Scientist: How does a small helical protein grip a site where hydrophobic side chains lie among charged groups and exposed loop backbone? Burying the first helps, but polar groups need new partners once they lose water. The target is the septation regulator SpoVG from Eubacteriales.

Target sequence: MTITDIKIRKLIDEGKVRAVVSVTFDDSLVCHDIRVIAGEQREFIATPSRRTSDGTFIDIVHPINSAFRTFLEESVLKAYHEELDRRSQQQAPGE

Starting minibinder: SPYLERQLARARRERNRQEARYQDPHREFDRLEEEAAETGASRRLKRRVRRAEDRMYNALEKYRDADQAVMKAEQ

Modelled complex:
């Protein structure tokens, strides 16, 4: 399974949520509402979750092995930082 | 290996503990966010929502790390 597109839908500059992202897999499946989170130890991603009828929350789209979780997370974080860099270059130093 | 089996069992217990600990912060954040949407949140309520969100994502970070440790141990 490959990642064929990553779209930064929103950049958020306060709080723990820093971006809302869509990821397309194999040009065939898109997952919306993946979030970049400023964690206490590092940046990480949160995948979409839903509240079940018994009141617990489950992930509705998520990696099921460590290699793919790492690959997905690194790919999203790279795209996020590239978007931050691109926007900072559009703002002249000393604004 | 009995050593590896014990390590996997310990990792699974920790993942289950962190998953359980994540549930209440998530519920609290959802409840406060819903209240804010219904009432046009005051400044005080907005601060409460932000603090609950922080607690939820801190708990999620710990759960994600414990789950990753299980996935690595299962390889």
């Amino acid at each position: 399974m490959t990642i064929t597109d990553i779209k930064i839908r929103k950049l958020i500059d306060e709080g723990k949520v820093r971006a809302v992202v869509s990821v397309t897999f194999d040009d065939s499946l898109v997952c919306h509402d993946i979030r970049v989170i400023a964690g206490e130890q590092r940046e990480f991603i949160a995948t979409p979750s839903r509240r079940t009828s018994d009141g617990t929350f489950i992930d509705i789209v998520h990696p099921i092995n460590s290699a793919f979780r790492t690959f997905l997370e690194e790919s999203v974080l790279k795209a996020y930082h590239e978007e931050l860099d691109r926007r900072s270059q559009q703002q002249a130093p000393g604004e | 290996s009995p050593y590896l089996e014990r390590q996997l069992a310990r990792a699974r217990r920790e993942r289950n503990r962190q998953e359980a600990r994540y549930q209440d912060p998530h519920r609290e954040f959802d409840r406060l966010e819903e209240e804010a949407a219904e009432t046009g949140a005051s400044r005080r309520l907005k601060r409460r929502v932000r603090r609950a969100e922080d607690r939820m994502y801190n708990a999620l970070e710990k759960y994600r790390d414990a789950d990753q440790a299980v996935m690595k141990a299962e390889q």

Colleague: The structures and outcomes here are all predicted, and real binding may differ. Each candidate changes the best binder so far, the incumbent, and is compared with it.

Scientist: What happens to affinity when p.Tyr57Trp and p.Met71Tyr enter the binder's second helix?

Colleague: Predicted affinity falls. Trp57 keeps the tyrosine's contacts with target Lys16, Val17 and Ile37 and adds Ala46. Tyr71, however, leaves target Ile64, Asn65 and Arg69 for Ala67 and Thr70. A rigid ring may fit less well than flexible methionine, though either change could be responsible. The starting design stays.

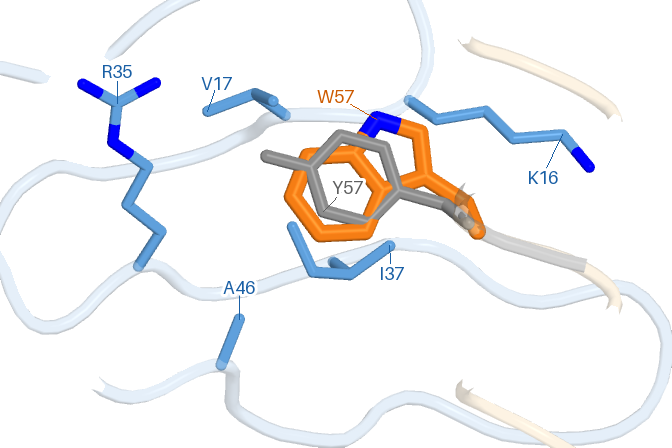
Binder p.Tyr57Trp beside target Lys16, Val17, Ile37 and Ala46, with the old side chain gray, the new one orange and target residues blue. These views use one predicted model apiece and draw its polar contacts as dashes; the text counts only contacts that most of the models share.

Scientist: Estimate whether p.Glu34Arg with p.Gln68Met improves, impairs or maintains binding.

Colleague: It likely improves, by the prediction. Position 34, in the first helix, has no lasting target contact before or after. In the second helix, Met68 gives up glutamine's hydrogen bond to target Thr70 and lies against Arg69 as well as Ser66. Nonpolar packing may help, but so might the altered charge. Both changes carry forward.

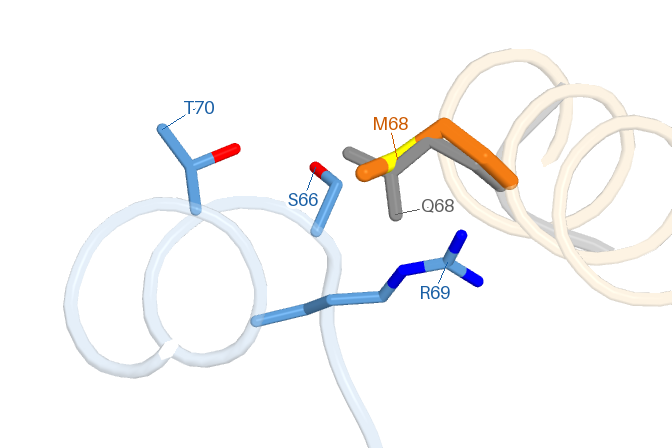
Binder p.Gln68Met beside target Ser66, Arg69 and Thr70.

Scientist: Is the p.Gln75Glu candidate a weaker or stronger partner?

Colleague: Apparently neither, as modelled. The binder's terminal residue keeps its hydrogen bond to target Ser66 and adds one to that residue's backbone. A bond at a mobile chain end may be worth little. The incumbent stays.

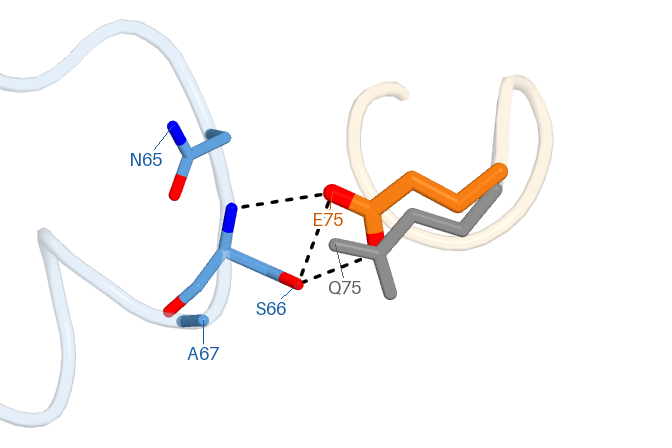
Binder p.Gln75Glu beside target Asn65, Ser66 and Ala67.

Scientist: Is binding lost with p.Leu60Thr?

Colleague: Yes, predicted binding declines. This second-helix position still touches target Phe44, but smaller, polar threonine probably covers the ring less well. The neighbouring binder Glu61 also loses its packing against target Gln41 and its bond to the Arg42 backbone. Leucine stays.

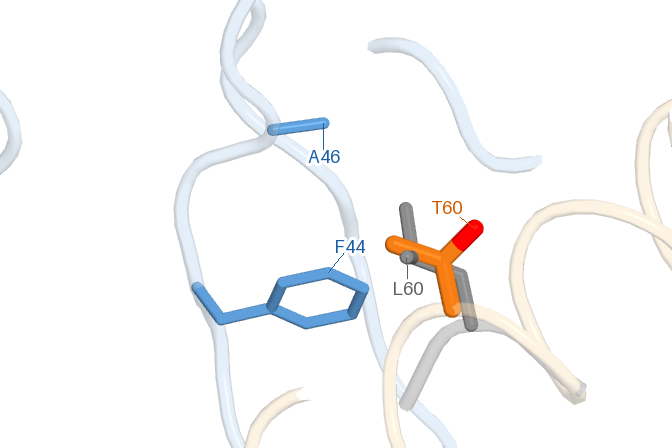
Binder p.Leu60Thr beside target Phe44 and Ala46.

Scientist: Predict the consequence of p.His26Arg for target engagement.

Colleague: Stronger engagement is expected. From the first helix, Arg26 rests on target Phe57 as histidine does, and adds a hydrogen bond to target Ser49. Its long chain and guanidinium tip seem able to serve both. This becomes the incumbent.

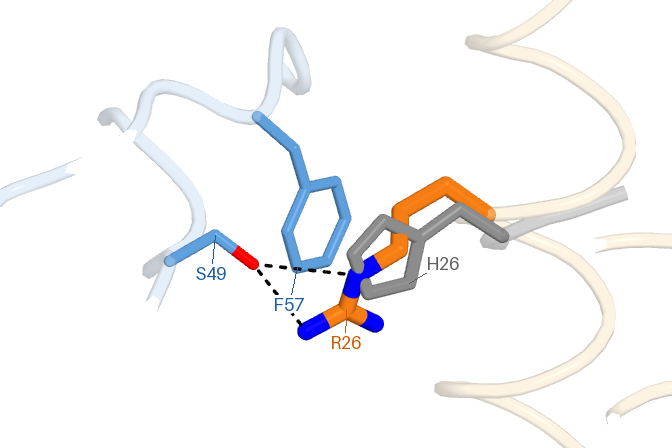
Binder p.His26Arg beside target Ser49 and Phe57.

Scientist: What happens to affinity with p.Asp67Tyr?

Colleague: Computed affinity falls. Either residue at this second-helix position only grazes target Arg69. Nearby, though, binder Arg64 loses its packing and hydrogen bond with Arg69, along with its bond to the target Ile45 backbone. The bulky ring may disturb that network, and the change is dropped.

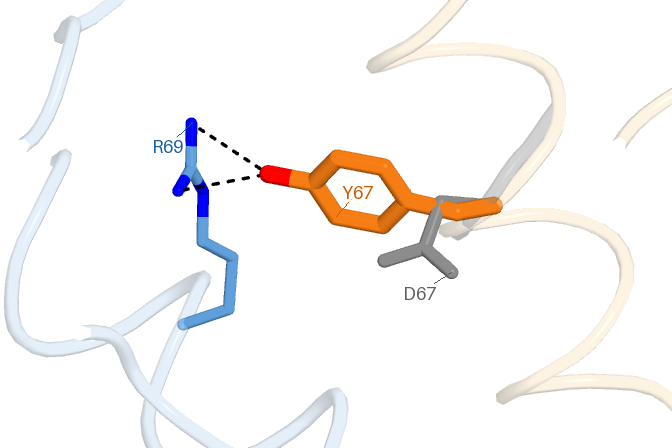
Binder p.Asp67Tyr beside target Arg69.

Scientist: Would p.Tyr22Arg with p.Glu61Phe improve, impair or maintain binding?

Colleague: The pair is predicted to impair it. In the first helix, Arg22 replaces a glancing contact with target Ser49 by a salt bridge to Asp59. In the second, Glu61 hydrogen-bonds to the backbone of target Glu40, Gln41 and Arg42 and pairs with Arg42's charge. Phenylalanine packs there but cannot make those bonds, which plausibly outweighs the new bridge. Neither change is kept.

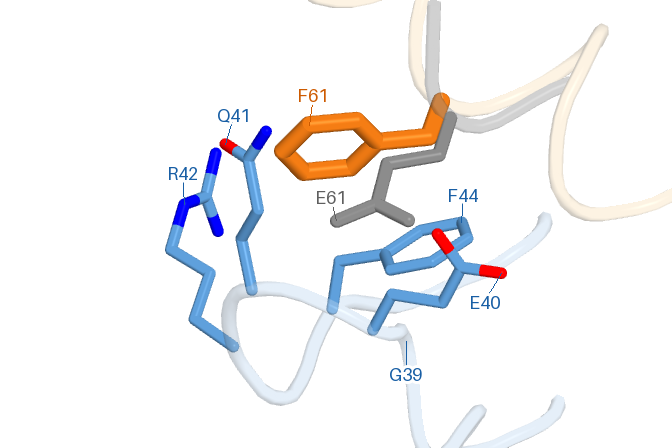
Binder p.Glu61Phe beside target Gly39 through Arg42 and Phe44.

Scientist: Do p.Asp30Asn and p.Glu61Ile make a weaker or stronger partner?

Colleague: Much weaker, it appears from the prediction. Asn30, in the first helix, preserves the contact with target Phe57. Ile61 touches target Arg42 and Phe44 without bonding to the loop, and binder Asn58 loses its hydrogen bonds to target Lys16 and Glu40. That suggests position 61 is the cause, without isolating it. The incumbent stands.

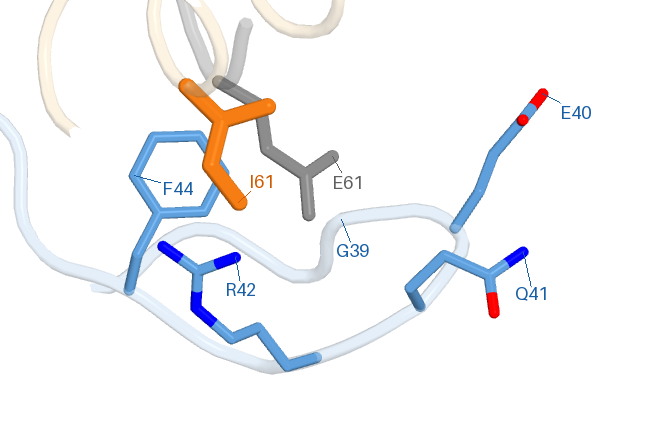
Binder p.Glu61Ile beside target Glu40, Gln41, Arg42 and Phe44.

Scientist: Is binding lost with p.Tyr22Phe and p.Tyr57Gln?

Colleague: Yes, predicted binding declines sharply. The candidate cannot be placed reliably on the target, so its contacts are unknown. In the incumbent, Tyr22 merely brushes target Ser49, whereas Tyr57 covers target Val17 and Ile37. Losing that hydrophobic cover is the likelier explanation. Both changes are discarded.

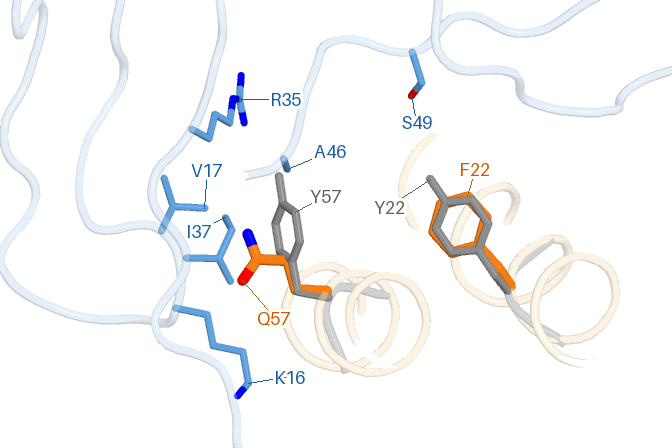
Binder p.Tyr57Gln and p.Tyr22Phe, overlaid on the incumbent's pose, with target Val17, Ile37 and Ser49.

Scientist: What do you predict for engagement with p.Tyr57His and p.Asn58Arg?

Colleague: Probably far weaker engagement, with no trustworthy arrangement in the prediction. Histidine offers target Val17 and Ile37 a smaller, more polar ring. Arginine replaces the asparagine that bonds to target Lys16 and Glu40, and might repel that lysine. Either could matter, and neither is kept.

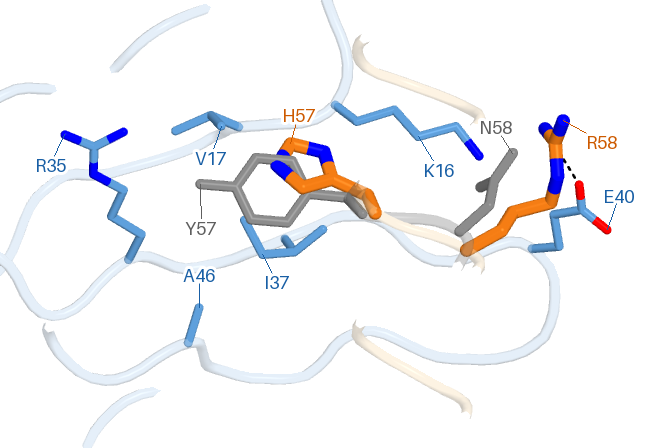
Binder p.Tyr57His and p.Asn58Arg with target Lys16, Val17, Ile37 and Glu40.

Scientist: What happens to affinity when p.Arg26Lys is introduced?

Colleague: Modelled affinity falls. Lysine retains the positive charge and the contact with target Phe57, but loses the hydrogen bond to Ser49. Arginine's reach and bonding geometry therefore seem to matter beyond its charge, and it stays.

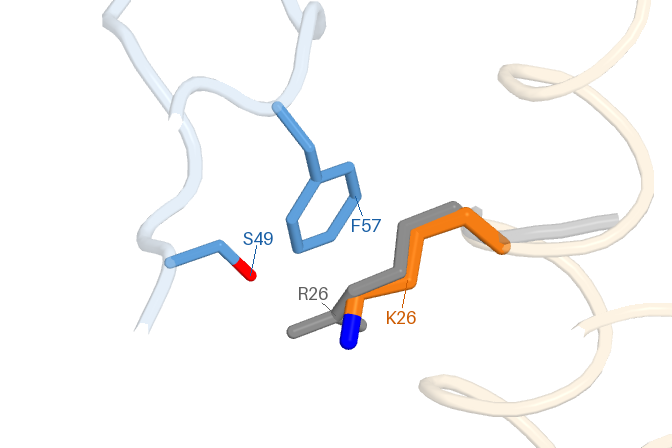
Binder p.Arg26Lys beside target Ser49 and Phe57.

Scientist: Estimate whether p.Asn58Asp improves, impairs or maintains binding.

Colleague: It likely maintains predicted binding. Neutral asparagine, in the second helix, hydrogen-bonds to both target Lys16 and Glu40. Aspartate makes a salt bridge with the lysine but brings a negative charge near the glutamate, so attraction and repulsion may cancel. Asn58 remains.

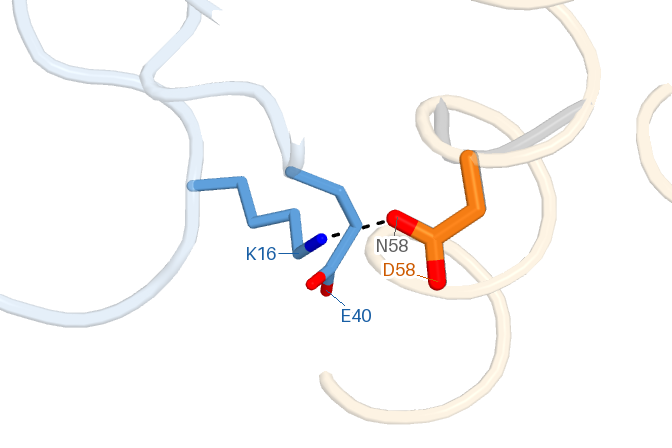
Binder p.Asn58Asp beside target Lys16 and Glu40.

Scientist: Is the candidate with p.Glu61Asp and p.Gln75Ala weaker or stronger?

Colleague: Much weaker, as computed. Asp61 keeps the salt bridge to target Arg42 and the contact with Phe44, but makes none of the bonds to the loop backbone. Being a carbon shorter, it probably cannot reach. Ala75 also gives up the bond to target Ser66, so the cost may be shared. The incumbent holds.

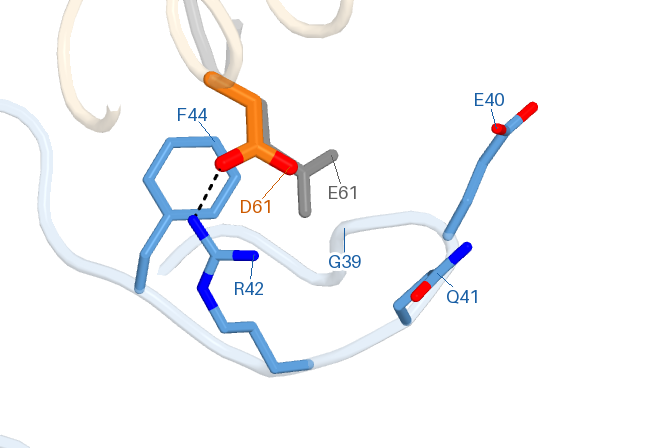
Binder p.Glu61Asp beside target Gly39 through Arg42 and Phe44.

Scientist: Is binding lost when p.Glu61Ile comes with p.Met68Asn?

Colleague: Yes, a steep decline is predicted. Isoleucine again lacks the loop bonds, and binder Asn58 again lets go of target Lys16 and Glu40. The short Asn68 hardly reaches target Ser66 and Arg69, where methionine packs. Both losses may contribute, and the pair is dropped.

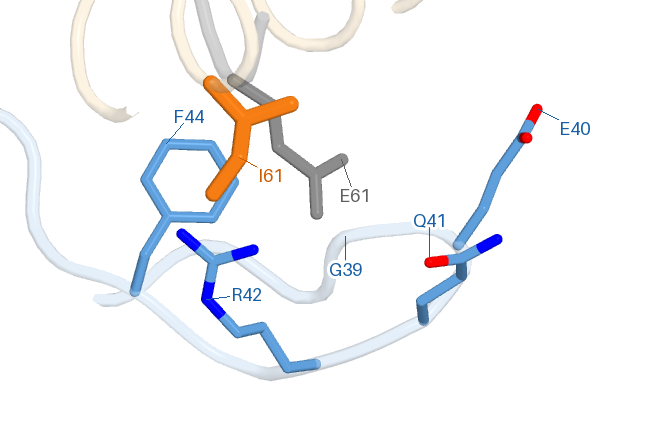
Binder p.Glu61Ile beside target Gly39 through Arg42 and Phe44.

Scientist: Predict the consequence of p.Arg26Ser with p.Glu61Gln.

Colleague: Far weaker engagement is expected. Ser26 touches target Phe57 but misses Ser49, while binder Arg27 and Asp30 come off Phe57. Gln61, though about the size of glutamate, loses both the salt bridge and the backbone bonds. The target loop seems to favor a carboxylate, although the two changes' effects cannot be separated. Neither carries forward.

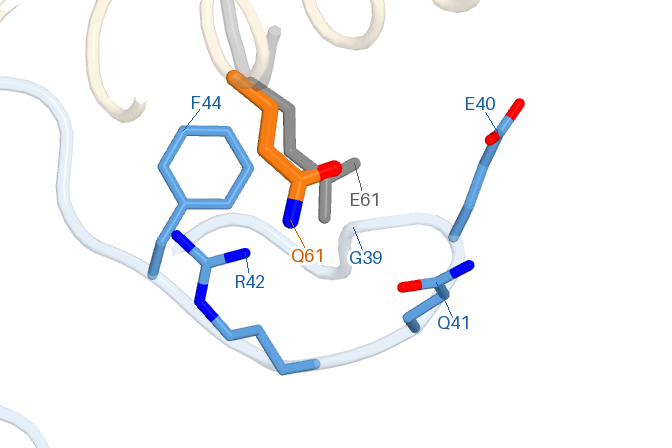
Binder p.Glu61Gln beside target Glu40, Gln41, Arg42 and Phe44.

Scientist: How does affinity respond to p.Arg26Thr?

Colleague: It falls in the prediction. Thr26 lies against target Thr56 and Phe57 but makes no bond to Ser49. Binder Gln23 and Arg27 also lose their bonds to the backbone of target Phe57 and Gly55, respectively. New contacts, including a salt bridge from Arg27 to target Asp54, apparently fail to compensate. Arg26 stays.

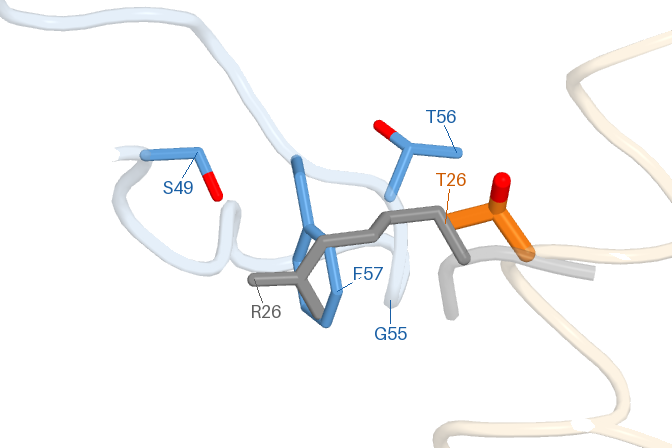
Binder p.Arg26Thr beside target Ser49, Gly55, Thr56 and Phe57.

Scientist: Would p.Glu61Leu with p.Met71Leu improve, impair or maintain binding?

Colleague: It is predicted to impair it greatly. Leu71 retains methionine's contacts with target Ile64, Asn65 and Ser66 and adds Arg69. Leu61 touches target Arg42 and Phe44 but forfeits glutamate's polar bonds, making it the likelier cause. The incumbent is unchanged.

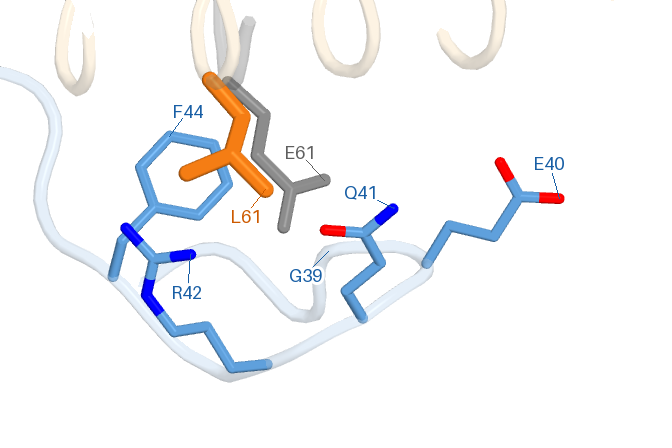
Binder p.Glu61Leu beside target Gly39 through Arg42 and Phe44.

Scientist: Do p.Arg34Lys and p.Asn58Asp give a weaker or stronger partner?

Colleague: Apparently neither, by the prediction. The incumbent's Arg34 sits near the like charge of target Arg51, while Lys34 has no persistent contact. Asp58 again attracts target Lys16 while facing Glu40's negative charge. Any gains seem small or offset, and neither change is adopted.

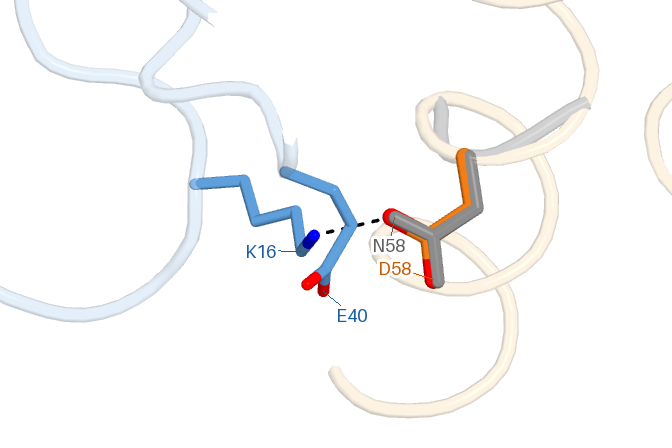
Binder p.Asn58Asp with target Lys16 and Glu40.

Scientist: Is binding lost with p.Pro25Ala and p.Gln75Glu?

Colleague: No, a gain is predicted. Glu75 bonds to both the side chain and backbone of target Ser66. Binder Lys72 now touches that serine, and binder Gln23 packs against target Phe57. Position 25 has no stable target contact either way, but replacing proline may steady the first helix. Since p.Gln75Glu alone is neutral in an earlier incumbent, the alanine or the combination may be responsible. Both are kept.

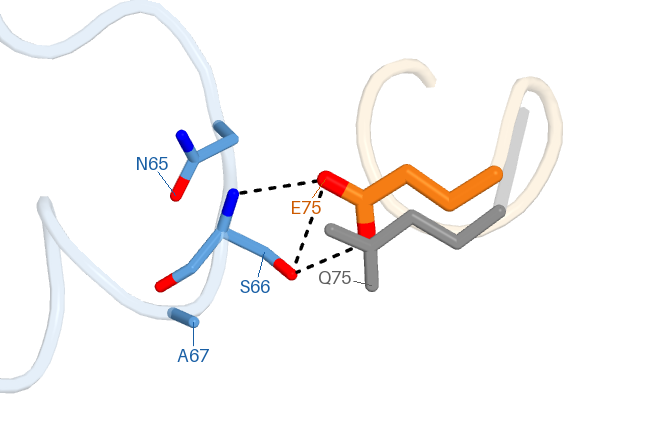
Binder p.Gln75Glu with target Asn65, Ser66 and Ala67.

Scientist: Which design comes out best overall?

Colleague: The one carrying p.Pro25Ala, p.His26Arg, p.Glu34Arg, p.Gln68Met and p.Gln75Glu. It is predicted to be far better than the start, with a confidently modelled interface.

Final sequence: SPYLERQLARARRERNRQEARYQDARREFDRLEREAAETGASRRLKRRVRRAEDRMYNALEKYRDADMAVMKAEE

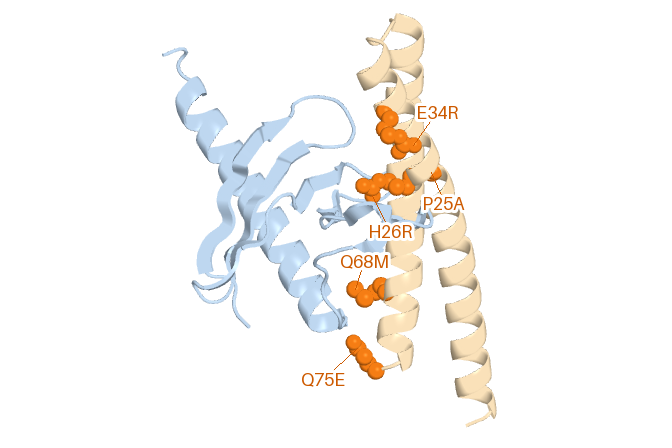
The whole final complex, with the target pale blue, the binder pale orange and side chains that differ from the start as orange spheres.

Scientist: So what does this target want from a binder?

Colleague: On the second helix, the predictions favor Glu61, whose length and charge suit the backbone of the target's Glu40 to Arg42 loop. Every candidate replacing it fares worse, though each carries another change too. They also favor aromatic Tyr57 over target Val17 and Ile37, hydrophobic Leu60 against target Phe44, and asparagine or aspartate at 58. Flexible Met68 and Met71 appear to suit the surface around target Ser66, to which binder Glu75 can hydrogen-bond.

On the first helix, they favor Arg26, which spans target Ser49 and Phe57, and possibly alanine over proline beside it. They argue against shorter side chains at 26, shortening or neutralizing Glu61, smaller polar residues at 57 or 60, and a bulky ring at 67. Added packing alone does not appear to repay the loss of well-placed hydrogen bonds.